Interviewer: The target is a bacterial four helix bundle protein: MARLVVLQIATHTAAAVAAARLVHPVFAKQLVRSSSSVALNIAEGTGRFGRDRLQHYRIAYGSCQEAKTTVEILVLSGHLDRETGRQWWADLHRIGGLLWGLMKSLQ

The starting nanobody, numbered sequentially along the chain, is: QVKLEESGGGLVQAGRSLRLSCAASEHLSSIRVAGWFRQAPGKERESVAVIIIRTGSTSYADSVKGRFTISRDNAKKTLYLQMNSLKPEDTAVYYCAALKFSPDLEISWGQGTQVTVSS

Computed backbone of the complex, before any changes:
């Protein structure tokens, strides 16, 4: 159940980021990359077992933290609307919490 | 919210330098990202420089790249903006801003310090 939920949220978030077509010389592409990395690594981990699964979830978790910071920067700099930023940040925060639980259960 | 107070603004000739300071009311470790912004008369406020406090990573507006440097001093709870090779176009009220870890993404703003660059 948690694996399905976290993948659904991550996939939706990555799609929303891509669709927003944000404009920033550095951080717009970074957010697309980090949010997609979250979804792709969760999907990869779901198809693996043991240490391989844990490693992909660890990468997804790192990308999730990167994405949250990138959202913060884009909001601060005025390149991402605060309301949209709050939504994406909340979704990324929830993804992080779910990933933390999944990783802990594999240790 | 963190309280922020800018200082170091003033009147300066083109080609010269100024250093702006932004004193924070709490340790910088509570701040996720911070930055310097400016607003010229009749213009919208624009981002000048941003720093990720934990890593020290920085980003700059193209118009100031190579001339301005953002930095911080954790012991003094202070953010800095070193402004070199100043131009009349840099004339603006300069604000520091910070964002704490919070789902609200609320930005704390200073009151601003005027920088005027004469030709």
């Amino acid at each position: 159940m948690a694996r399905l939920v976290v993948l659904q949220i991550a996939t939706h978030t990555a799609a929303a980021v891509a669709a927003a077509r944000l404009v920033h010389p550095v951080f717009a592409k970074q957010l697309v990359r980090s949010s997609s990395s979250v979804a792709l690594n969760i999907a990869e981990g779901t198809g693996r077992f043991g240490r391989d699964r844990l490693q992909h979830y660890r990468i997804a978790y790192g990308s999730c933290q990167e994405a949250k910071t990138t959202v913060e920067i884009l909001v601060l700099s005025g390149h991402l609307d605060r309301e949209t930023g709050r939504q994406w940040w909340a979704d990324l925060h929830r993804i992080g919490g779910l990933l933390w639980g999944l990783m802990k259960s594999l240790q | 919210q963190v309280k922020l107070e800018e200082s170091g603004g003033g009147l300066v000739q083109a080609g010269r330098s100024l250093r702006l300071s932004c004193a924070a009311s709490e340790h910088l470790s509570s701040i996720r990202v911070a930055g310097w912004f400016r607003q010229a008369p009749g213009k919208e406020r624009e981002s000048v420089a941003v720093i990720i406090i934990r890593t020290g990573s920085t980003s700059y507006a193209d118009s100031v790249k190579g001339r301005f440097t953002i930095s911080r001093d954790n012991a003094k709870k202070t953010l800095y903006l070193q402004m070199n090779s100043l131009k009349p176009e840099d004339t603006a009220v300069y604000y520091c801003a910070a964002l704490k870890f919070s789902p609200d993404l609320e930005i704390s703003w200073g009151q601003g310090t005027q920088v005027t660059v004469s030709s």

Designer: All structures and binding outcomes here are computed predictions, with nothing measured experimentally.

Interviewer: What happens when the binder takes Arg32 to Met and Glu106 to Asp together?

Designer: Arg32, in CDR1, hydrogen-bonds to the target's Thr69 and forms a salt bridge with its Glu72, while Glu106, in CDR3, grazes target Arg82. The pair brings a large predicted loss, with no reliable placement of the binder. Methionine cannot make arginine's polar contacts, but either mutation could be responsible.

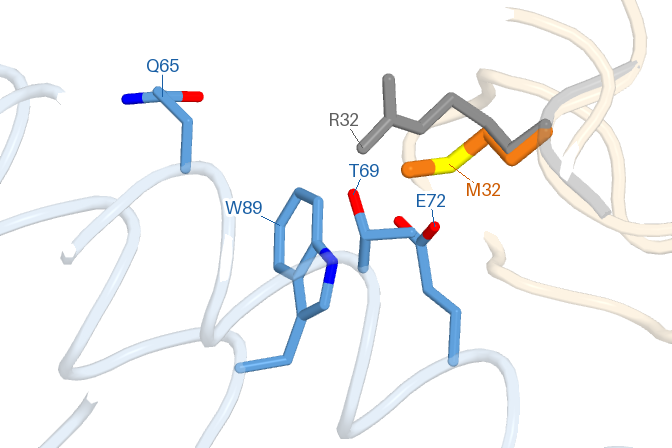
Arg32 to Met, overlaid on the parent's pose near Gln65, Thr69, Glu72 and Trp89, with the old side chain gray, the new one orange and target residues blue. Only one of the repeated predictions is pictured each time, with dashes for its possible hydrogen bonds; the discussion ignores those that don't recur across predictions.

Interviewer: And Pro103 to Glu, in CDR3?

Designer: Pro103 rests against the target's Trp89. The mutation is predicted to weaken binding greatly, leaving the pose uncertain. Proline probably both stiffens the loop and offers a nonpolar face to the aromatic ring, which glutamate would do poorly.

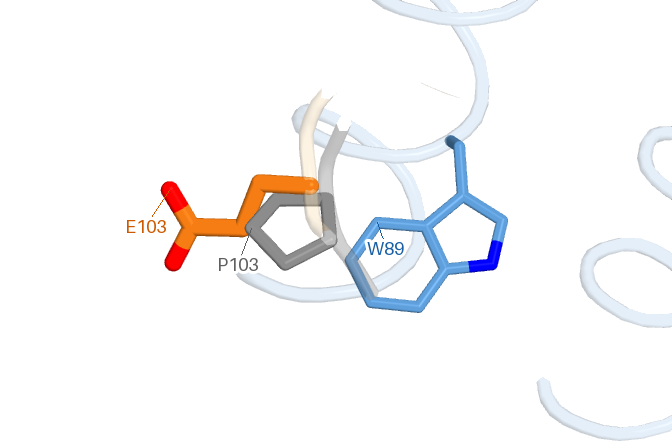
Pro103 to Glu, beside target Trp89.

Interviewer: What about Glu106 to Lys?

Designer: Glu106 only skims target Arg82. Predicted binding is essentially unchanged, so the parent stays. Lysine makes the same marginal contact, suggesting that charge matters little here.

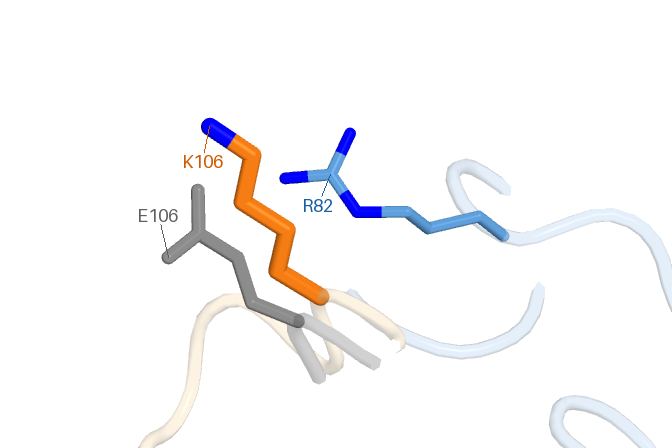
Glu106 to Lys, near target Arg82.

Interviewer: In CDR2, how does Ile52 to Leu fare?

Designer: Ile52 lies against the target's Thr69 and Ile73. The predicted loss is large, and no dependable pose emerges. Leucine is the same size but branches farther from the backbone, so shape may be the problem.

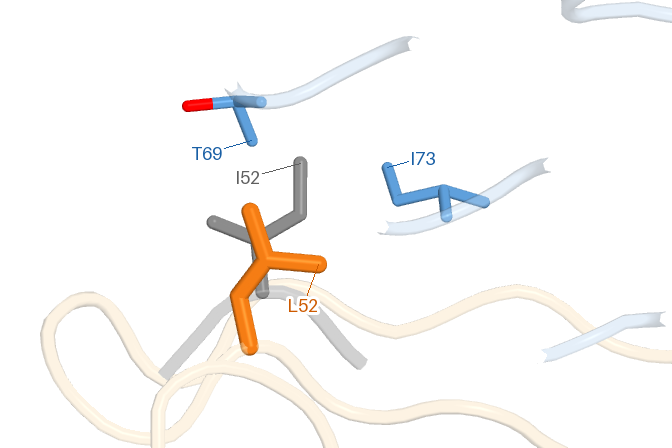
Ile52 to Leu, with target Thr69 and Ile73.

Interviewer: And Ile52 to Val?

Designer: Starting from those same two contacts, this is predicted to strengthen binding, and it becomes the parent. Val52 keeps target Thr69 but gives up Ile73. It retains isoleucine's branching with one carbon fewer, which may let the surfaces settle together more easily.

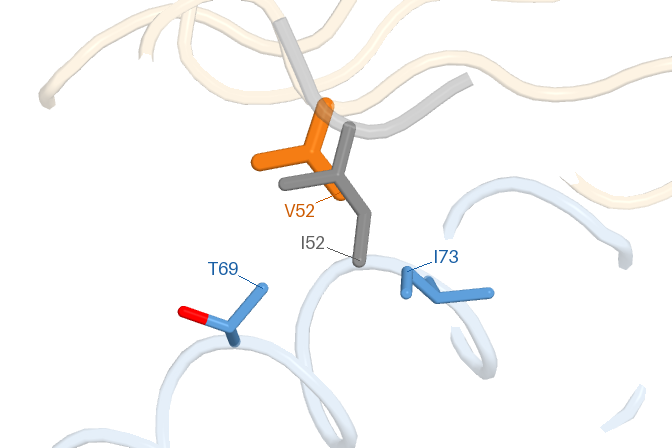
Ile52 to Val, with target Thr69 and Ile73.

Interviewer: What does Val50 to Tyr do nearby?

Designer: Val50, also in CDR2, touches the target's Ile73. This candidate shows a large predicted loss. Tyrosine hydrogen-bonds to target His24 and meets Phe27, Ile73 and Ser77, so the added contacts do not explain the result. Its bulk may disturb the surrounding fit.

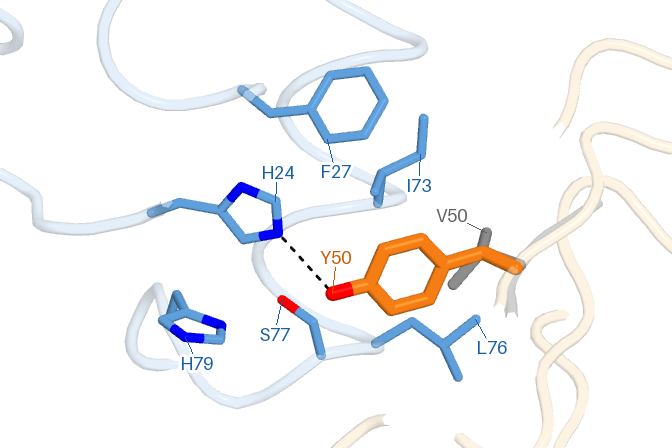
Val50 to Tyr, among target His24, Phe27, Ile73, Leu76, Ser77 and His79.

Interviewer: How about Ala34 to Trp, in CDR1?

Designer: Ala34 just brushes target Leu76. Binding is predicted to weaken sharply, and the binder has no convincing placement. There is probably no room for so large a ring.

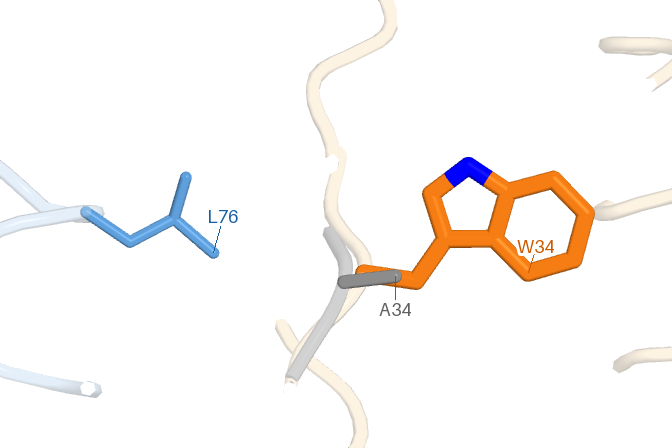
Ala34 to Trp, near target Leu76.

Interviewer: What comes of Ile107 to Thr?

Designer: Ile107, in CDR3, covers the target's Val75 and Leu76. The result is a predicted loss. Threonine hardly reaches either, although the binder's Leu99 picks up Leu76. A smaller, more polar side chain seems to cover this hydrophobic patch less well in this parent.

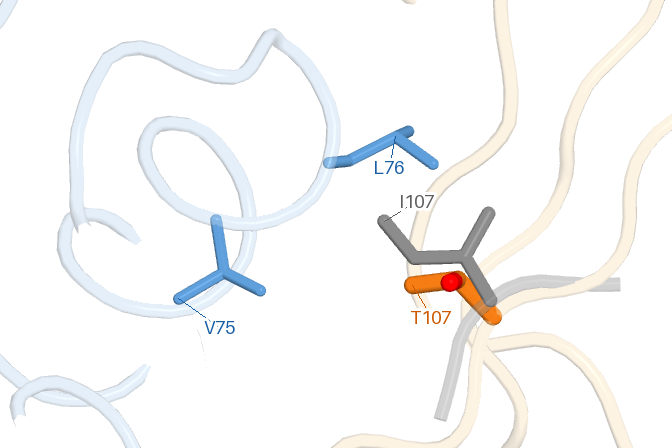
Ile107 to Thr, with target Val75 and Leu76.

Interviewer: And Ser102 to Gly, in the same loop?

Designer: Ser102 has no lasting contact with the target. The mutation gives a predicted gain and is carried forward. Glycine only grazes target Trp89, but its neighbors gain contacts: Leu99 with target Leu76, Phe101 with Trp89, and the Pro103 backbone with Arg86 through a hydrogen bond. Glycine's flexibility may let the loop lie closer.

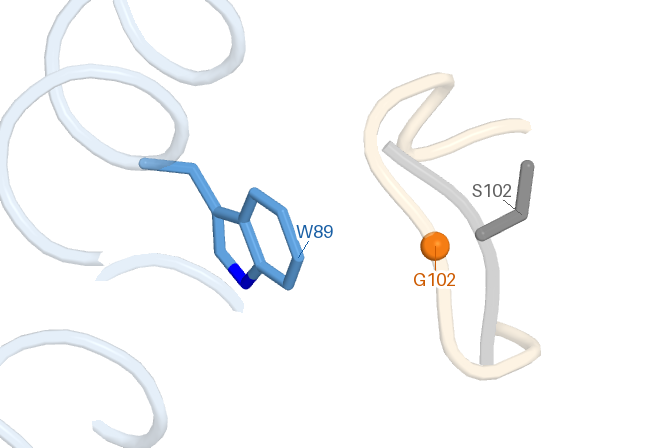
Ser102 to Gly, near target Trp89.

Interviewer: Back in CDR1, what about Arg32 to Ser?

Designer: Arg32 has its hydrogen bond to target Thr69 and lies along Glu72, forming the salt bridge. Serine is predicted to strengthen binding, making this the new parent. It hydrogen-bonds to Glu72, while the binder's Phe101 loses Trp89. A short polar group may serve Glu72 without the cost of accommodating a long, flexible chain.

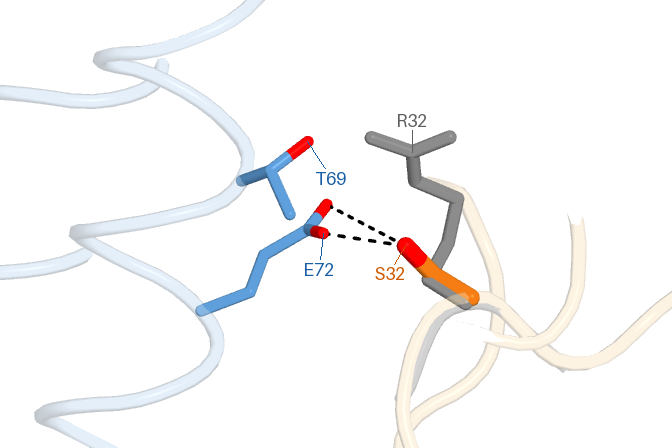
Arg32 to Ser, with target Thr69 and Glu72.

Interviewer: What if Leu105 to Pro comes with Glu106 to Asp?

Designer: Leu105, in CDR3, nestles among the target's Val75, Gly85, Arg86 and Trp89, and its backbone hydrogen-bonds to Arg82, which Glu106 grazes. Together they cause a large predicted loss, with the pose unresolved. Proline could distort the loop and shed leucine's contacts, though aspartate's share cannot be separated out.

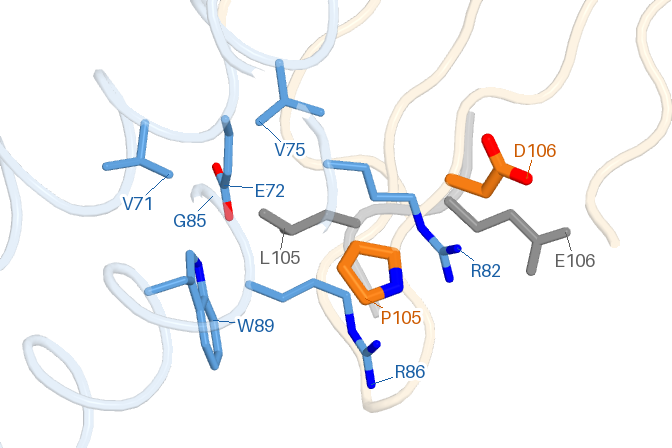
Leu105 to Pro and Glu106 to Asp, overlaid on the parent's pose near target Val71, Glu72, Val75, Arg82, Gly85, Arg86 and Trp89.

Interviewer: How does Ile107 to Thr do in the current parent?

Designer: Ile107 still covers target Val75 and Leu76. This time predicted binding holds about level, and the parent keeps isoleucine. Threonine retains Leu76, and the binder's Glu106 settles against target Arg82, perhaps compensating. A mutation's cost can evidently depend on the residues around it.

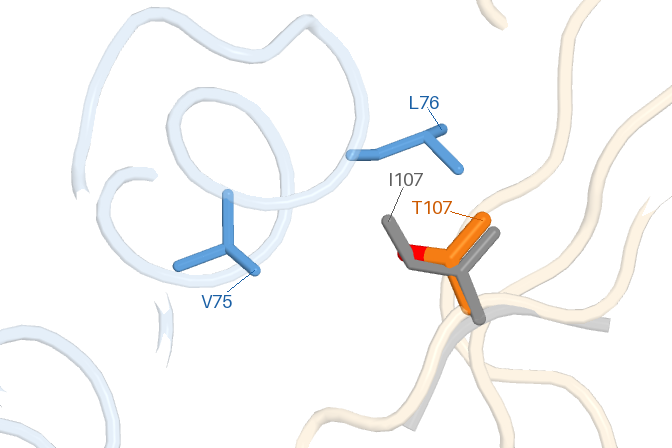
Ile107 to Thr in the updated parent, with target Val75 and Leu76.

Interviewer: What about Leu99 to Ile together with Phe101 to Arg?

Designer: Both are in CDR3, where Leu99 leans on target Glu72 and Phe101 now has no persistent contact. The pair yields a predicted gain, and both are kept. Ile99 reaches target Glu72, Val75 and Leu76, Arg101 finds no regular partner, and Leu105 loses its backbone bond to Arg82. Better hydrophobic coverage is a plausible reason, but neither mutation appears alone.

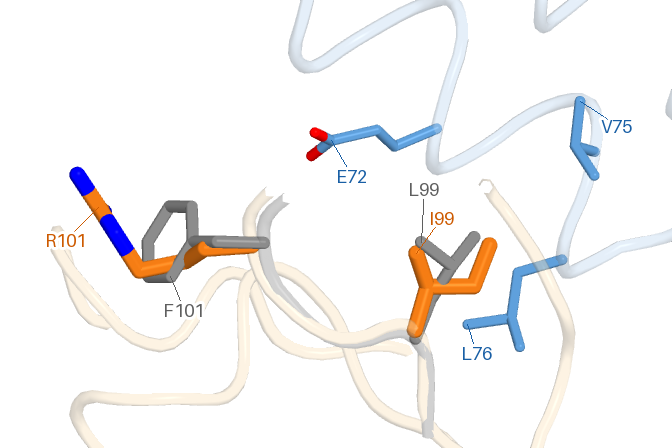
Leu99 to Ile and Phe101 to Arg, with target Glu72, Val75 and Leu76.

Interviewer: And Ser32 to Lys?

Designer: Ser32 hydrogen-bonds to target Glu72. Lysine is predicted to weaken binding, even though it lies against Glu72 and forms a salt bridge. As with arginine, the charge pairing may not repay the cost of fixing a long side chain in place.

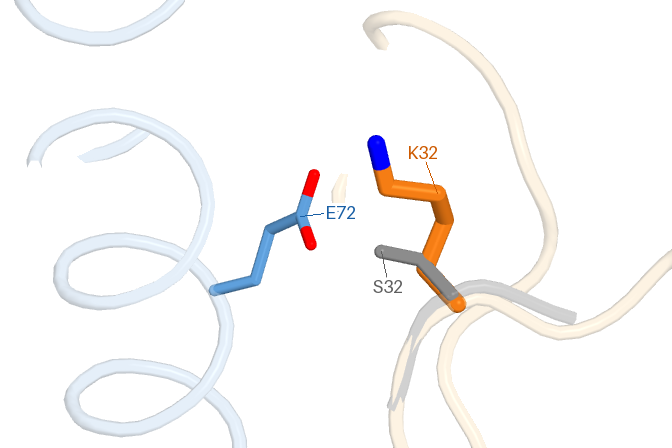
Ser32 to Lys, beside target Glu72.

Interviewer: What does Val52 to Leu do?

Designer: Val52 touches target Thr69. A predicted loss follows. Leucine reaches both Thr69 and Ile73, but the binder's Val50 loses Ile73, suggesting that the larger residue displaces its neighbor.

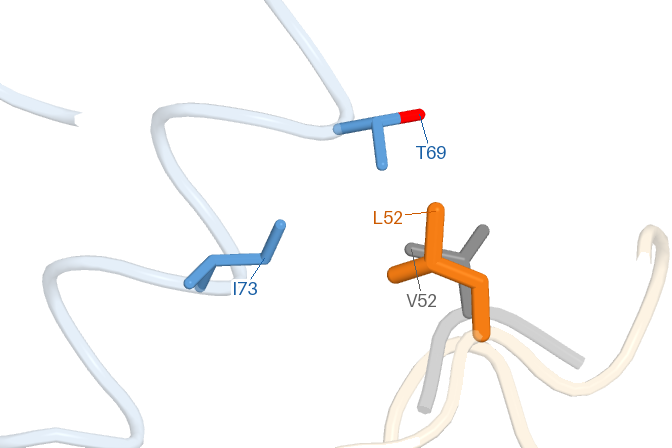
Val52 to Leu, with target Thr69 and Ile73.

Interviewer: And Val52 to Phe?

Designer: In place of valine and its Thr69 contact, phenylalanine is predicted to weaken binding greatly. It touches target Phe27, Thr69 and Ile73, yet the ring probably crowds a site better suited to something compact.

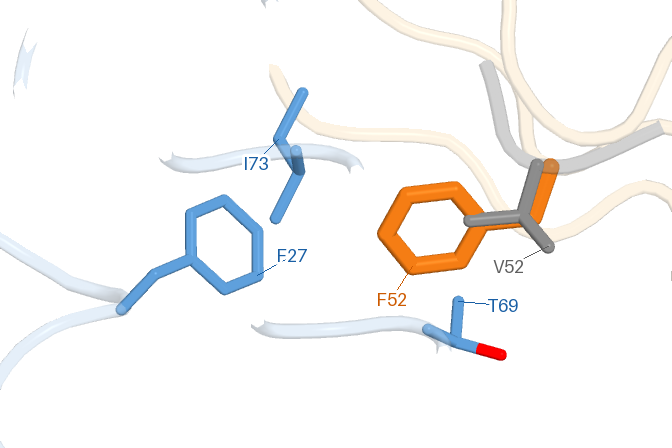
Val52 to Phe, with target Phe27, Thr69 and Ile73.

Interviewer: How does Leu105 to Ile fare?

Designer: Leu105 sits among target Val75, Gly85, Arg86 and Trp89. The candidate shows a predicted loss, so leucine stays. Isoleucine regains the backbone bond to Arg82 and keeps the other contacts except Gly85. Leucine's shape may better fill the hollow over that glycine.

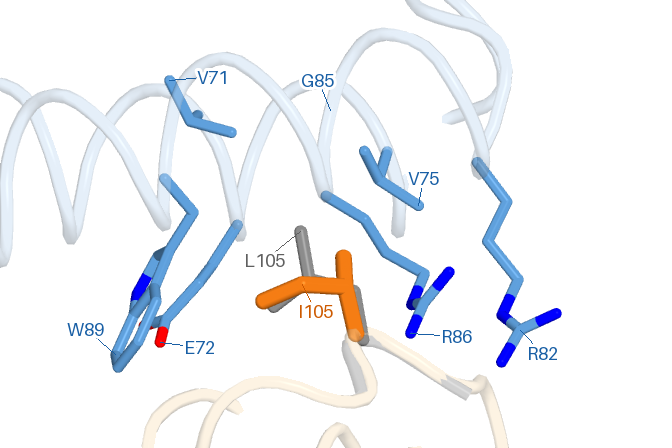
Leu105 to Ile, among target Val71, Glu72, Val75, Arg82, Gly85, Arg86 and Trp89.

Interviewer: Which design comes out best overall?

Designer: The one carrying Arg32 to Ser, Ile52 to Val, Leu99 to Ile, Phe101 to Arg and Ser102 to Gly. It shows a large predicted gain over the start, with a confidently modelled interface.

Its sequence is: QVKLEESGGGLVQAGRSLRLSCAASEHLSSISVAGWFRQAPGKERESVAVIVIRTGSTSYADSVKGRFTISRDNAKKTLYLQMNSLKPEDTAVYYCAAIKRGPDLEISWGQGTQVTVSS

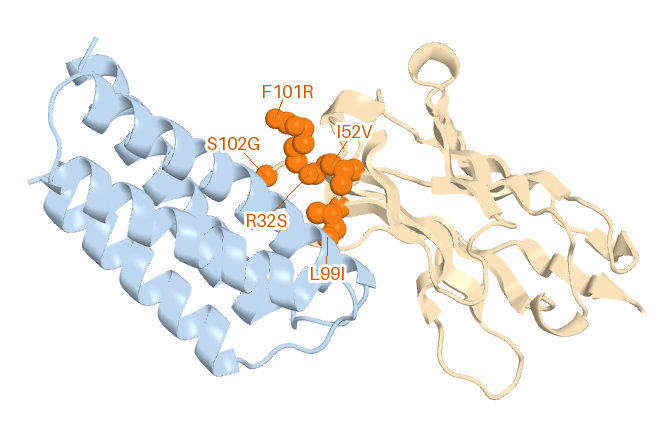
The final complex, with the target pale blue, the binder pale orange and side chains that differ from the start as orange spheres.

Interviewer: What does this target want from a binder?

Designer: The predictions favor closely fitted hydrophobic side chains against its helices. The binder's Ile99 and Ile107 cover target Val75 and Leu76, with Val33 and framework Phe37 also meeting Leu76. Leu105 fits by target Gly85 and Trp89, and Pro103 rests on that tryptophan. In CDR2, compact valines at 50 and 52 suit target Ile73 and Thr69.

They also favor a short hydrogen-bonding residue at binder position 32 for target Glu72, and a flexible glycine at 102. Position 106 tolerates reversed charge, and threonine at 107 is at best neutral. They argue against bulky aromatics at 34, 50 and 52, leucine at 52, long positive side chains at 32, glutamate at 103 and replacing Leu105. Here, extra contacts often accompany weaker predicted binding when the side chain making them is larger.